Biochemist: The target is the CI repressor from Enterobacteriaceae: MAGLQHTQTPPKYQYRFTALDRADSQAKPCKIIVEATSEHEARKVLAAHYILSLAAVLPIQEVRHA

The starting nanobody, numbered sequentially along its chain, is: EVQLVESGGGLVQPGGSLRLSCAASGFTDGIIFMSWVRQAPGKGLEWVATIRLRSGTTDYVDSVKGRFTISRDNAKKSLYLQMNSLRAEDTAVYYCAALFRDIDDPDWRRYYRGQGTLVTVSS

In silico complex, binder last:
Amino acid sequence: MAGLQHTQTPPKYQYRFTALDRADSQAKPCKIIVEATSEHEARKVLAAHYILSLAAVLPIQEVRHA
Amino acid sequence: EVQLVESGGGLVQPGGSLRLSCAASGFTDGIIFMSWVRQAPGKGLEWVATIRLRSGTTDYVDSVKGRFTISRDNAKKSLYLQMNSLRAEDTAVYYCAALFRDIDDPDWRRYYRGQGTLVTVSS
Repeated sequence: MAGLQHTQTPPKYQYRFTALDRADSQAKPCKIIVEATSEHEARKVLAAHYILSLAAVLPIQEVRHA
Repeated sequence: EVQLVESGGGLVQPGGSLRLSCAASGFTDGIIFMSWVRQAPGKGLEWVATIRLRSGTTDYVDSVKGRFTISRDNAKKSLYLQMNSLRAEDTAVYYCAALFRDIDDPDWRRYYRGQGTLVTVSS
């Protein structure tokens, strides 16, 4: 296992959510993309305003290879 | 591609005030809302305040109501947080965040967060 905390920024993923606005019961669901290192990080800020359902997780191009 | 850059953090005594700024650059025409979030030492992220661009509606976490005011300048695309009556528990890294409509696919929205600015409230 690589030493995780001394070499590089953790890998990021693109988290895609279906989101319902907590404050507007008439709003249609929307789609939100967040780049984050974990699902927990991706949800943290948006959960204050949205009910989030994870739809996809996609890798983002890594930059640590040469 | 959107960049958010916070400024205005520093050391302040309890009861004092600071004004945080966030400059948004890149594609800014699709902004839906902007927010301030914070992370106190050893804790998780906490949402602080949001302003919705279309309506101008603002919302705050209960612990800051009456003390903090979120605002923005449409002409400059800047976000502000006026923090009054600061307390030790307000010590945190404050991040500017925004939700944008995607340029290439308007059915999608993208969330971005800045690098943060440190606010220390201490004697």

Structural biologist: All structures and binding effects here are computed, not measured.

Biochemist: The first round is I103->P, in the binder's CDR3. What happens?

Structural biologist: Predicted binding is unchanged. Neither isoleucine nor proline makes a lasting contact with the target here, so the starting design remains the incumbent, the one each new change is made on and compared with.

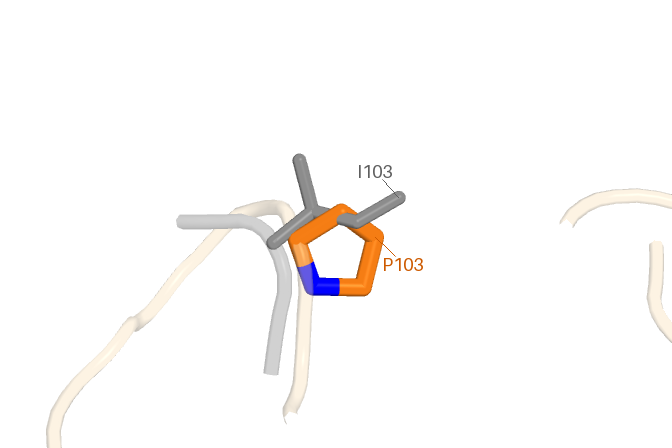
The I103->P site, with the old side chain gray and the new one orange; target residues, blue in close-ups, are too distant to appear. Here and below, any dashes link polar atoms that lie close in one sampled model; the text follows the consensus of the predictions, so the two can differ.

Biochemist: What about W108->F, further along CDR3?

Structural biologist: It leaves predicted binding where it was. Tryptophan lies against the target's R16, K31, I32 and I33, while phenylalanine reaches only K31 and I33. The larger ring's extra coverage seems dispensable, but the incumbent stays.

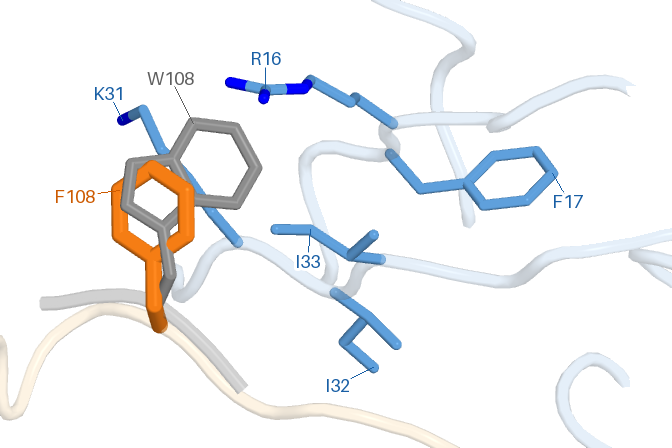
W108->F beside target residues R16, F17, K31, I32 and I33.

Biochemist: And a flexible side chain there, W108->M?

Structural biologist: Again predicted binding holds level, and the change is not kept. Of tryptophan's partners, methionine retains only the target's I33, while the binder's D105 gains a salt bridge to target K31. An aromatic ring appears unnecessary here.

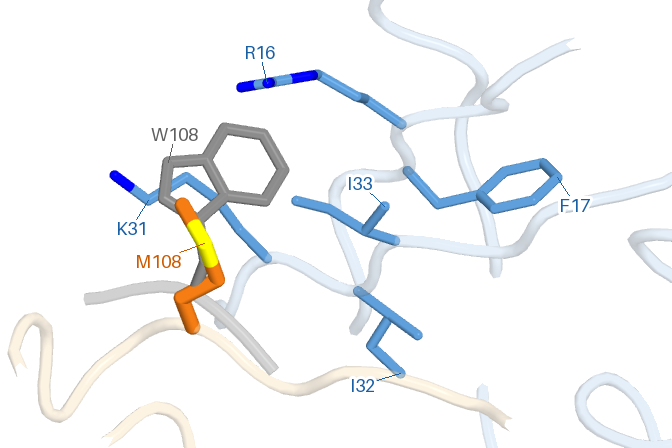
W108->M with target residues R16, F17, K31, I32 and I33.

Biochemist: How does the CDR3 pair L99->F and Y111->S fare?

Structural biologist: Predicted binding is reduced, so both are dropped. In the incumbent, L99 rests against the target's I32 and Y50. Binder Y111 covers the target's V34, V45 and L46 and forms a backbone hydrogen bond with I33. The variant cannot be placed reliably on the target. Crowding at 99 or lost hydrophobic contact at 111 could be responsible.

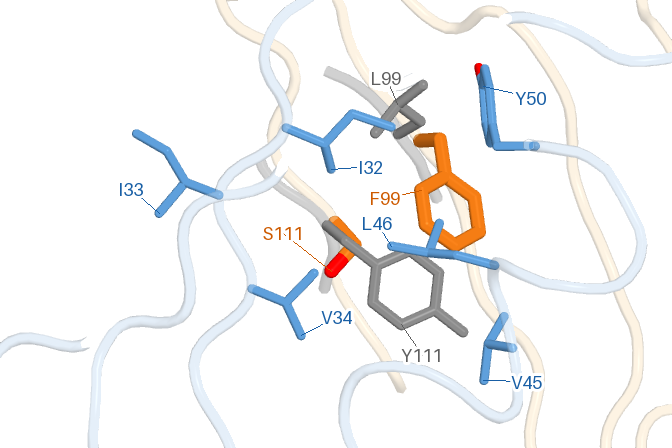
L99->F and Y111->S among target residues I32, I33, V34, V45, L46 and Y50.

Biochemist: What does L99->Y do by itself?

Structural biologist: It lowers predicted binding, and leucine stays. No dependable bound arrangement emerges, so tyrosine's contacts are unknown. My inference is that a bulky ring with a hydroxyl suits the space by the target's I32 and Y50 less well than leucine.

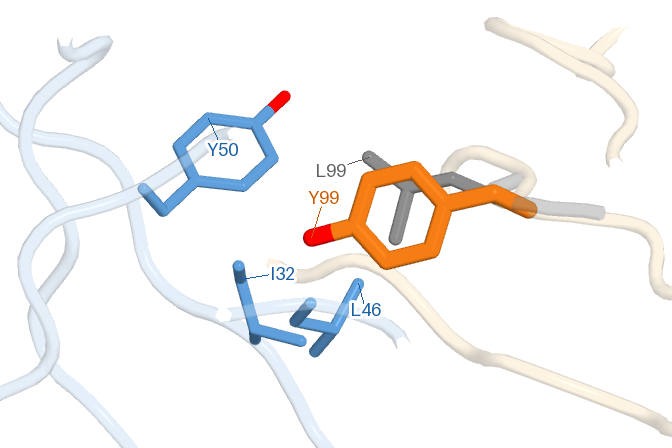
L99->Y near target residues I32, L46 and Y50.

Biochemist: Over in CDR2, what comes of R52->Y?

Structural biologist: Predicted binding is about the same. Arginine's salt bridge with the target's D21 disappears, and tyrosine only grazes target H49. That suggests the charge pair contributes little, though the incumbent keeps it.

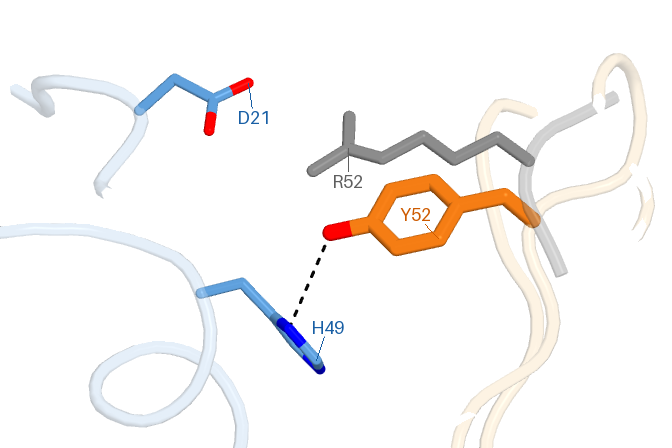
R52->Y with target residues D21 and H49.

Biochemist: And D107->T, back in CDR3?

Structural biologist: There is no real shift in predicted binding. Aspartate and threonine both just brush the target's K31, so the negative charge seems to matter little. Aspartate remains.

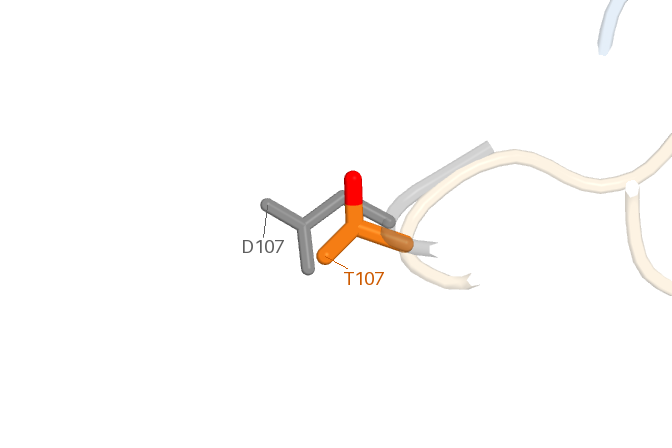
D107->T, with no target residue near enough to draw.

Biochemist: This round combines L99->H with R110->K, both in CDR3. What is the result?

Structural biologist: Predicted binding falls, and the pair is discarded. Before, L99 meets the target's I32 and Y50, and R110 leans on its I33. Afterward, the complex is too uncertain to read. I suspect the polar histidine ring in a hydrophobic spot, but the lysine's effect is not separated from it.

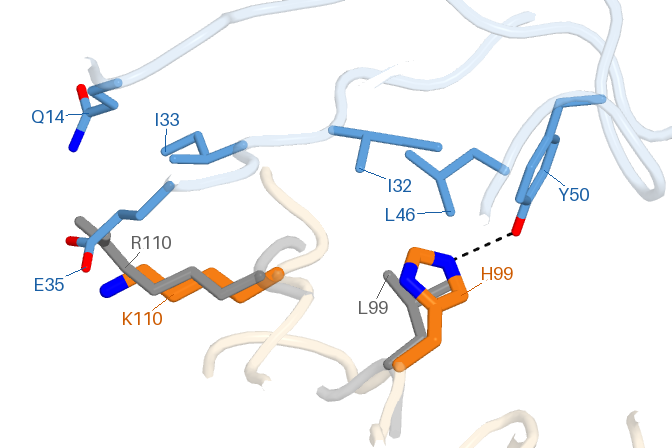
L99->H and R110->K with target residues Q14, I32, I33, E35, L46 and Y50.

Biochemist: What if position 107 becomes much larger, with D107->W?

Structural biologist: Predicted binding is unchanged, as is the incumbent. Aspartate skims the target's K31, and tryptophan merely skims C30 and K31. The added bulk apparently finds no surface to settle against.

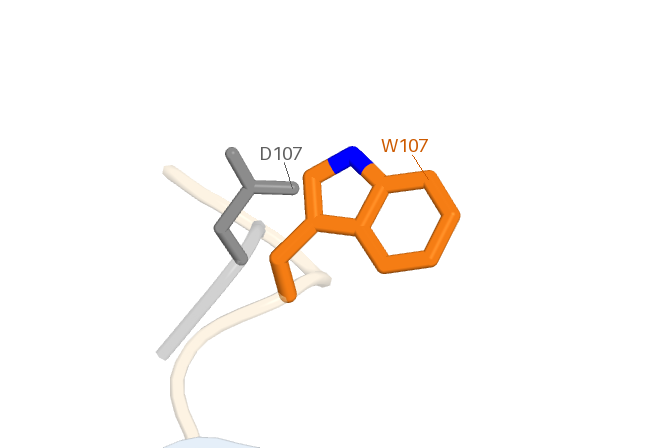
D107->W, with no target residue within drawing range.

Biochemist: How about keeping the charge in CDR2, with R52->K?

Structural biologist: That makes no appreciable difference to predicted binding, so arginine stays. Lysine forms the same salt bridge with the target's D21. Since tyrosine does about as well without it, this position looks tolerant.

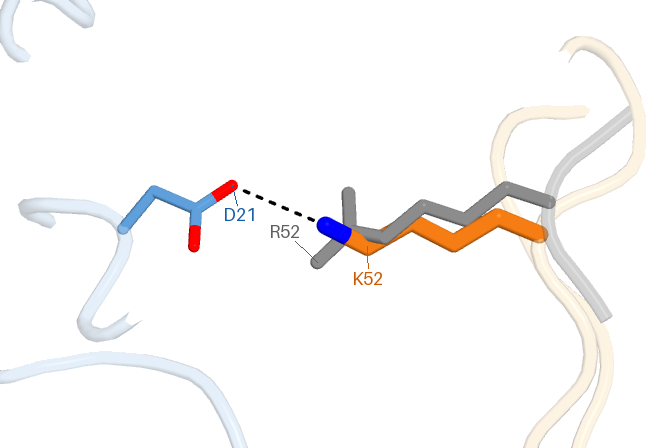
R52->K next to target residue D21.

Biochemist: And R110->Y in CDR3?

Structural biologist: Predicted binding stays level, and the change is set aside. Both side chains lie against the target's I33. Arginine's hydrocarbon stem and tyrosine's ring probably offer comparable nonpolar surfaces, with no evident need for the charge.

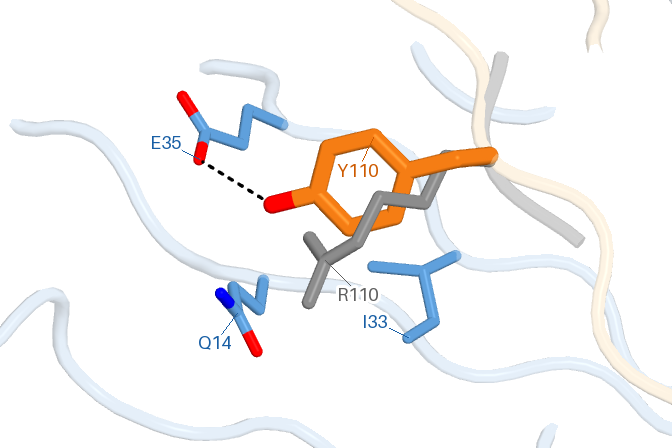
R110->Y alongside target residues Q14, I33 and E35.

Biochemist: What follows from F100->A together with W108->L, also in CDR3?

Structural biologist: Predicted binding is improved, and this becomes the incumbent. Position 100 has no persistent target contact before or after. Leucine at 108 keeps the target's K31 and I33 but gives up R16 and I32. These contacts do not explain the gain, and neither change can be credited alone.

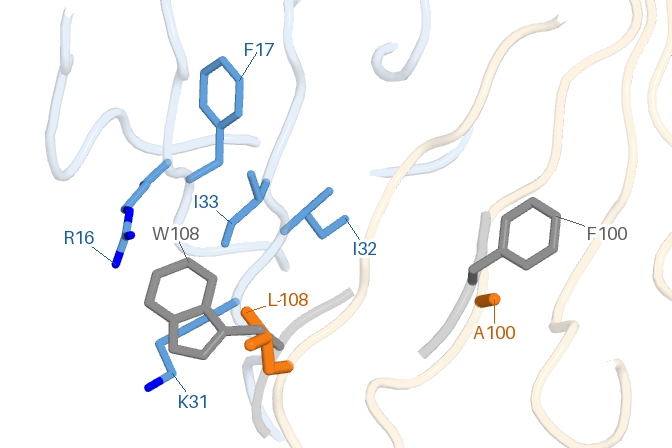
F100->A and W108->L with target residues R16, F17, K31, I32 and I33.

Biochemist: On that background, what does Y111->L do in CDR3?

Structural biologist: It improves predicted binding and is carried forward. Like tyrosine, leucine makes the backbone hydrogen bond to the target's I33 and sits against V34, V45 and L46. Elsewhere, binder F33 gains contact with target V45, while binder D107 loses a backbone hydrogen bond to target K31. A smaller, purely nonpolar side chain may fit this aliphatic patch more comfortably.

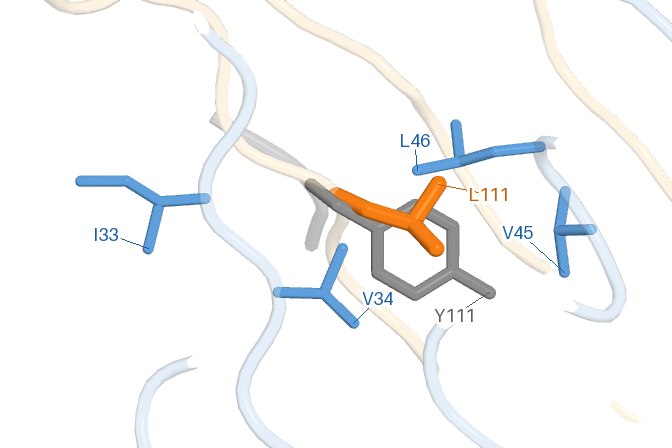
Y111->L among target residues I33, V34, V45 and L46.

Biochemist: What about swapping a CDR3 leucine for its isomer, L99->I?

Structural biologist: Predicted binding is reduced, so L99 is retained. Isoleucine meets the target's L46 instead of I32 and Y50. Binder F33 also loses target V45, although binder W47 gains a hydrogen bond to target H49. Isoleucine branches closer to the backbone, so shape seems to matter here as well as hydrophobicity.

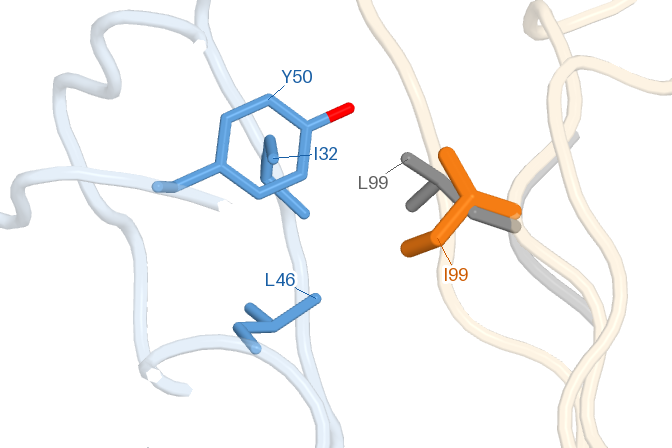
L99->I beside target residues I32, L46 and Y50.

Biochemist: How does D107->T behave in the present incumbent?

Structural biologist: Predicted binding is once more unchanged, and aspartate stays. Its glancing contacts with the target's C30 and K31 vanish with threonine. Binder R110 gains a salt bridge to target E35 while binder L111 loses target L46, shifts that may offset each other.

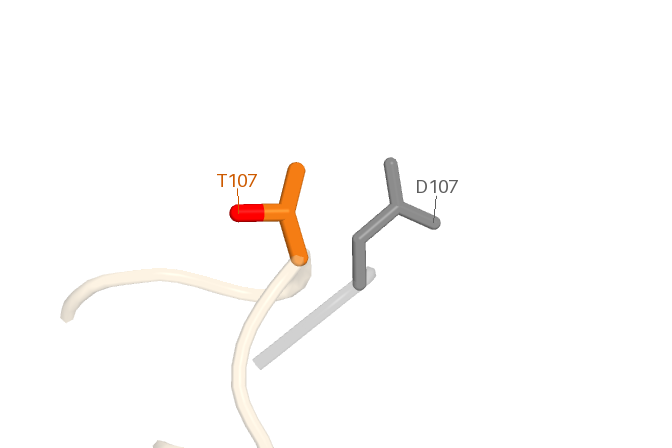
The D107->T site, with no target residue close enough to show.

Biochemist: Turning to CDR1, what happens with F33->L?

Structural biologist: Predicted binding improves, giving a new incumbent. Phenylalanine presses against the target's V45, H49 and Y50, whereas leucine only lightly meets L46 and Y50. However, binder L99 now reaches target L46, and binder D107 recovers its backbone hydrogen bond with target K31. Less bulk in CDR1 may let CDR3 seat better.

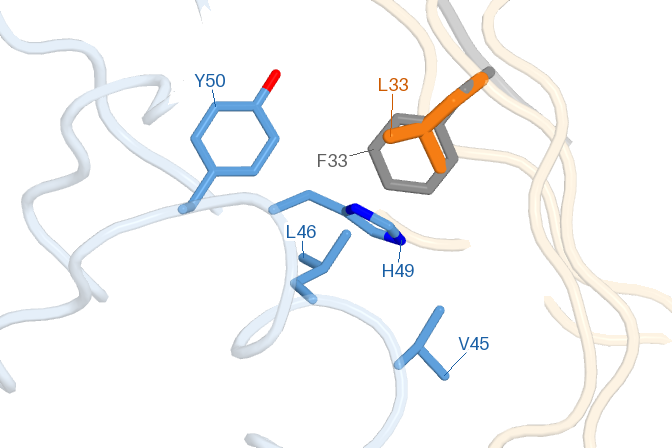
F33->L with target residues V45, L46, H49 and Y50.

Biochemist: And L33->V combined with S35->R, both in CDR1?

Structural biologist: Together they reduce predicted binding, and neither is kept. Leucine brushes the target's L46 and Y50, valine only Y50. Where serine grazes target V45, arginine lies against L46 and hydrogen-bonds to H49 and the backbone of V45 and A47. Binder D59 replaces T50 in bonding to target H49. Meanwhile, binder L99 loses target L46, and binder R109 loses its hydrogen bond to target Y50. The new contacts may displace more useful ones, though the two changes cannot be disentangled.

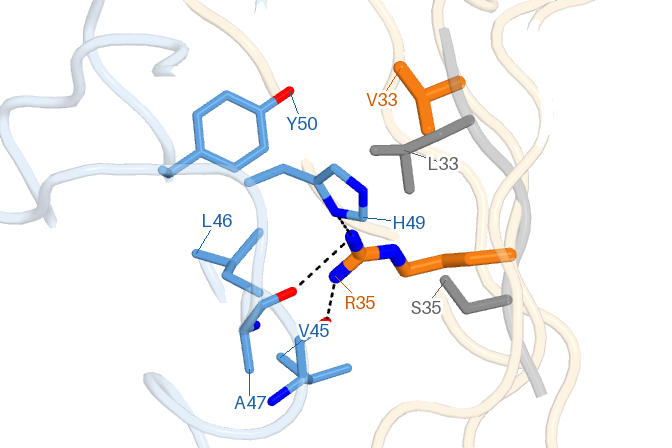
L33->V and S35->R among target residues V45, L46, A47, H49 and Y50.

Biochemist: Which design comes out best overall?

Structural biologist: The one carrying F33->L, F100->A, W108->L and Y111->L. Its predicted binding is greatly improved over the start, with moderate confidence in the modelled interface. Its sequence is: EVQLVESGGGLVQPGGSLRLSCAASGFTDGIILMSWVRQAPGKGLEWVATIRLRSGTTDYVDSVKGRFTISRDNAKKSLYLQMNSLRAEDTAVYYCAALARDIDDPDLRRLYRGQGTLVTVSS

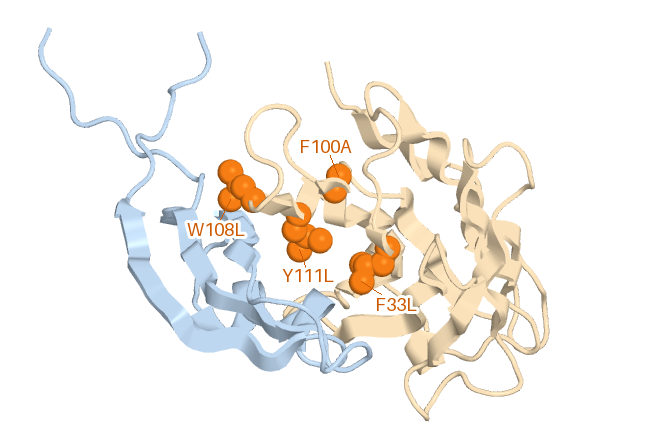
The whole final complex, with the target pale blue, the binder pale orange and side chains that differ from the start as orange spheres.

Biochemist: So what does this target want from a binder?

Structural biologist: The predictions favor a CDR3 that pairs backbone to backbone with the target's strand at K31 and I33, through binder positions 107, 109 and 111. Leucines cover the neighboring hydrophobic surface: binder L99 against the target's I32, L46 and Y50, and binder L111 against its V34, V45 and L46. Leucine is also preferred to phenylalanine at binder position 33, and A100 with L108 is favored as a pair.

Around that core, the binder's framework V37 meets target V45, its L45 meets target E41 and K44, and its W47 and CDR2 T50 engage target H49. Salt bridges join binder R52, D105 and R113 to target D21, K31 and E41, respectively. Of these surrounding positions only 52 is varied, and it looks tolerant, as do 103, 107, 108 and 110.

The predictions argue against tyrosine or isoleucine at 99. Phenylalanine or histidine there, serine at 111, and valine at 33 with arginine at 35 also look unpromising, though that evidence comes only from paired changes. Overall, they favor medium-sized nonpolar side chains that preserve the backbone pairing over extra bulk or extra contacts for their own sake.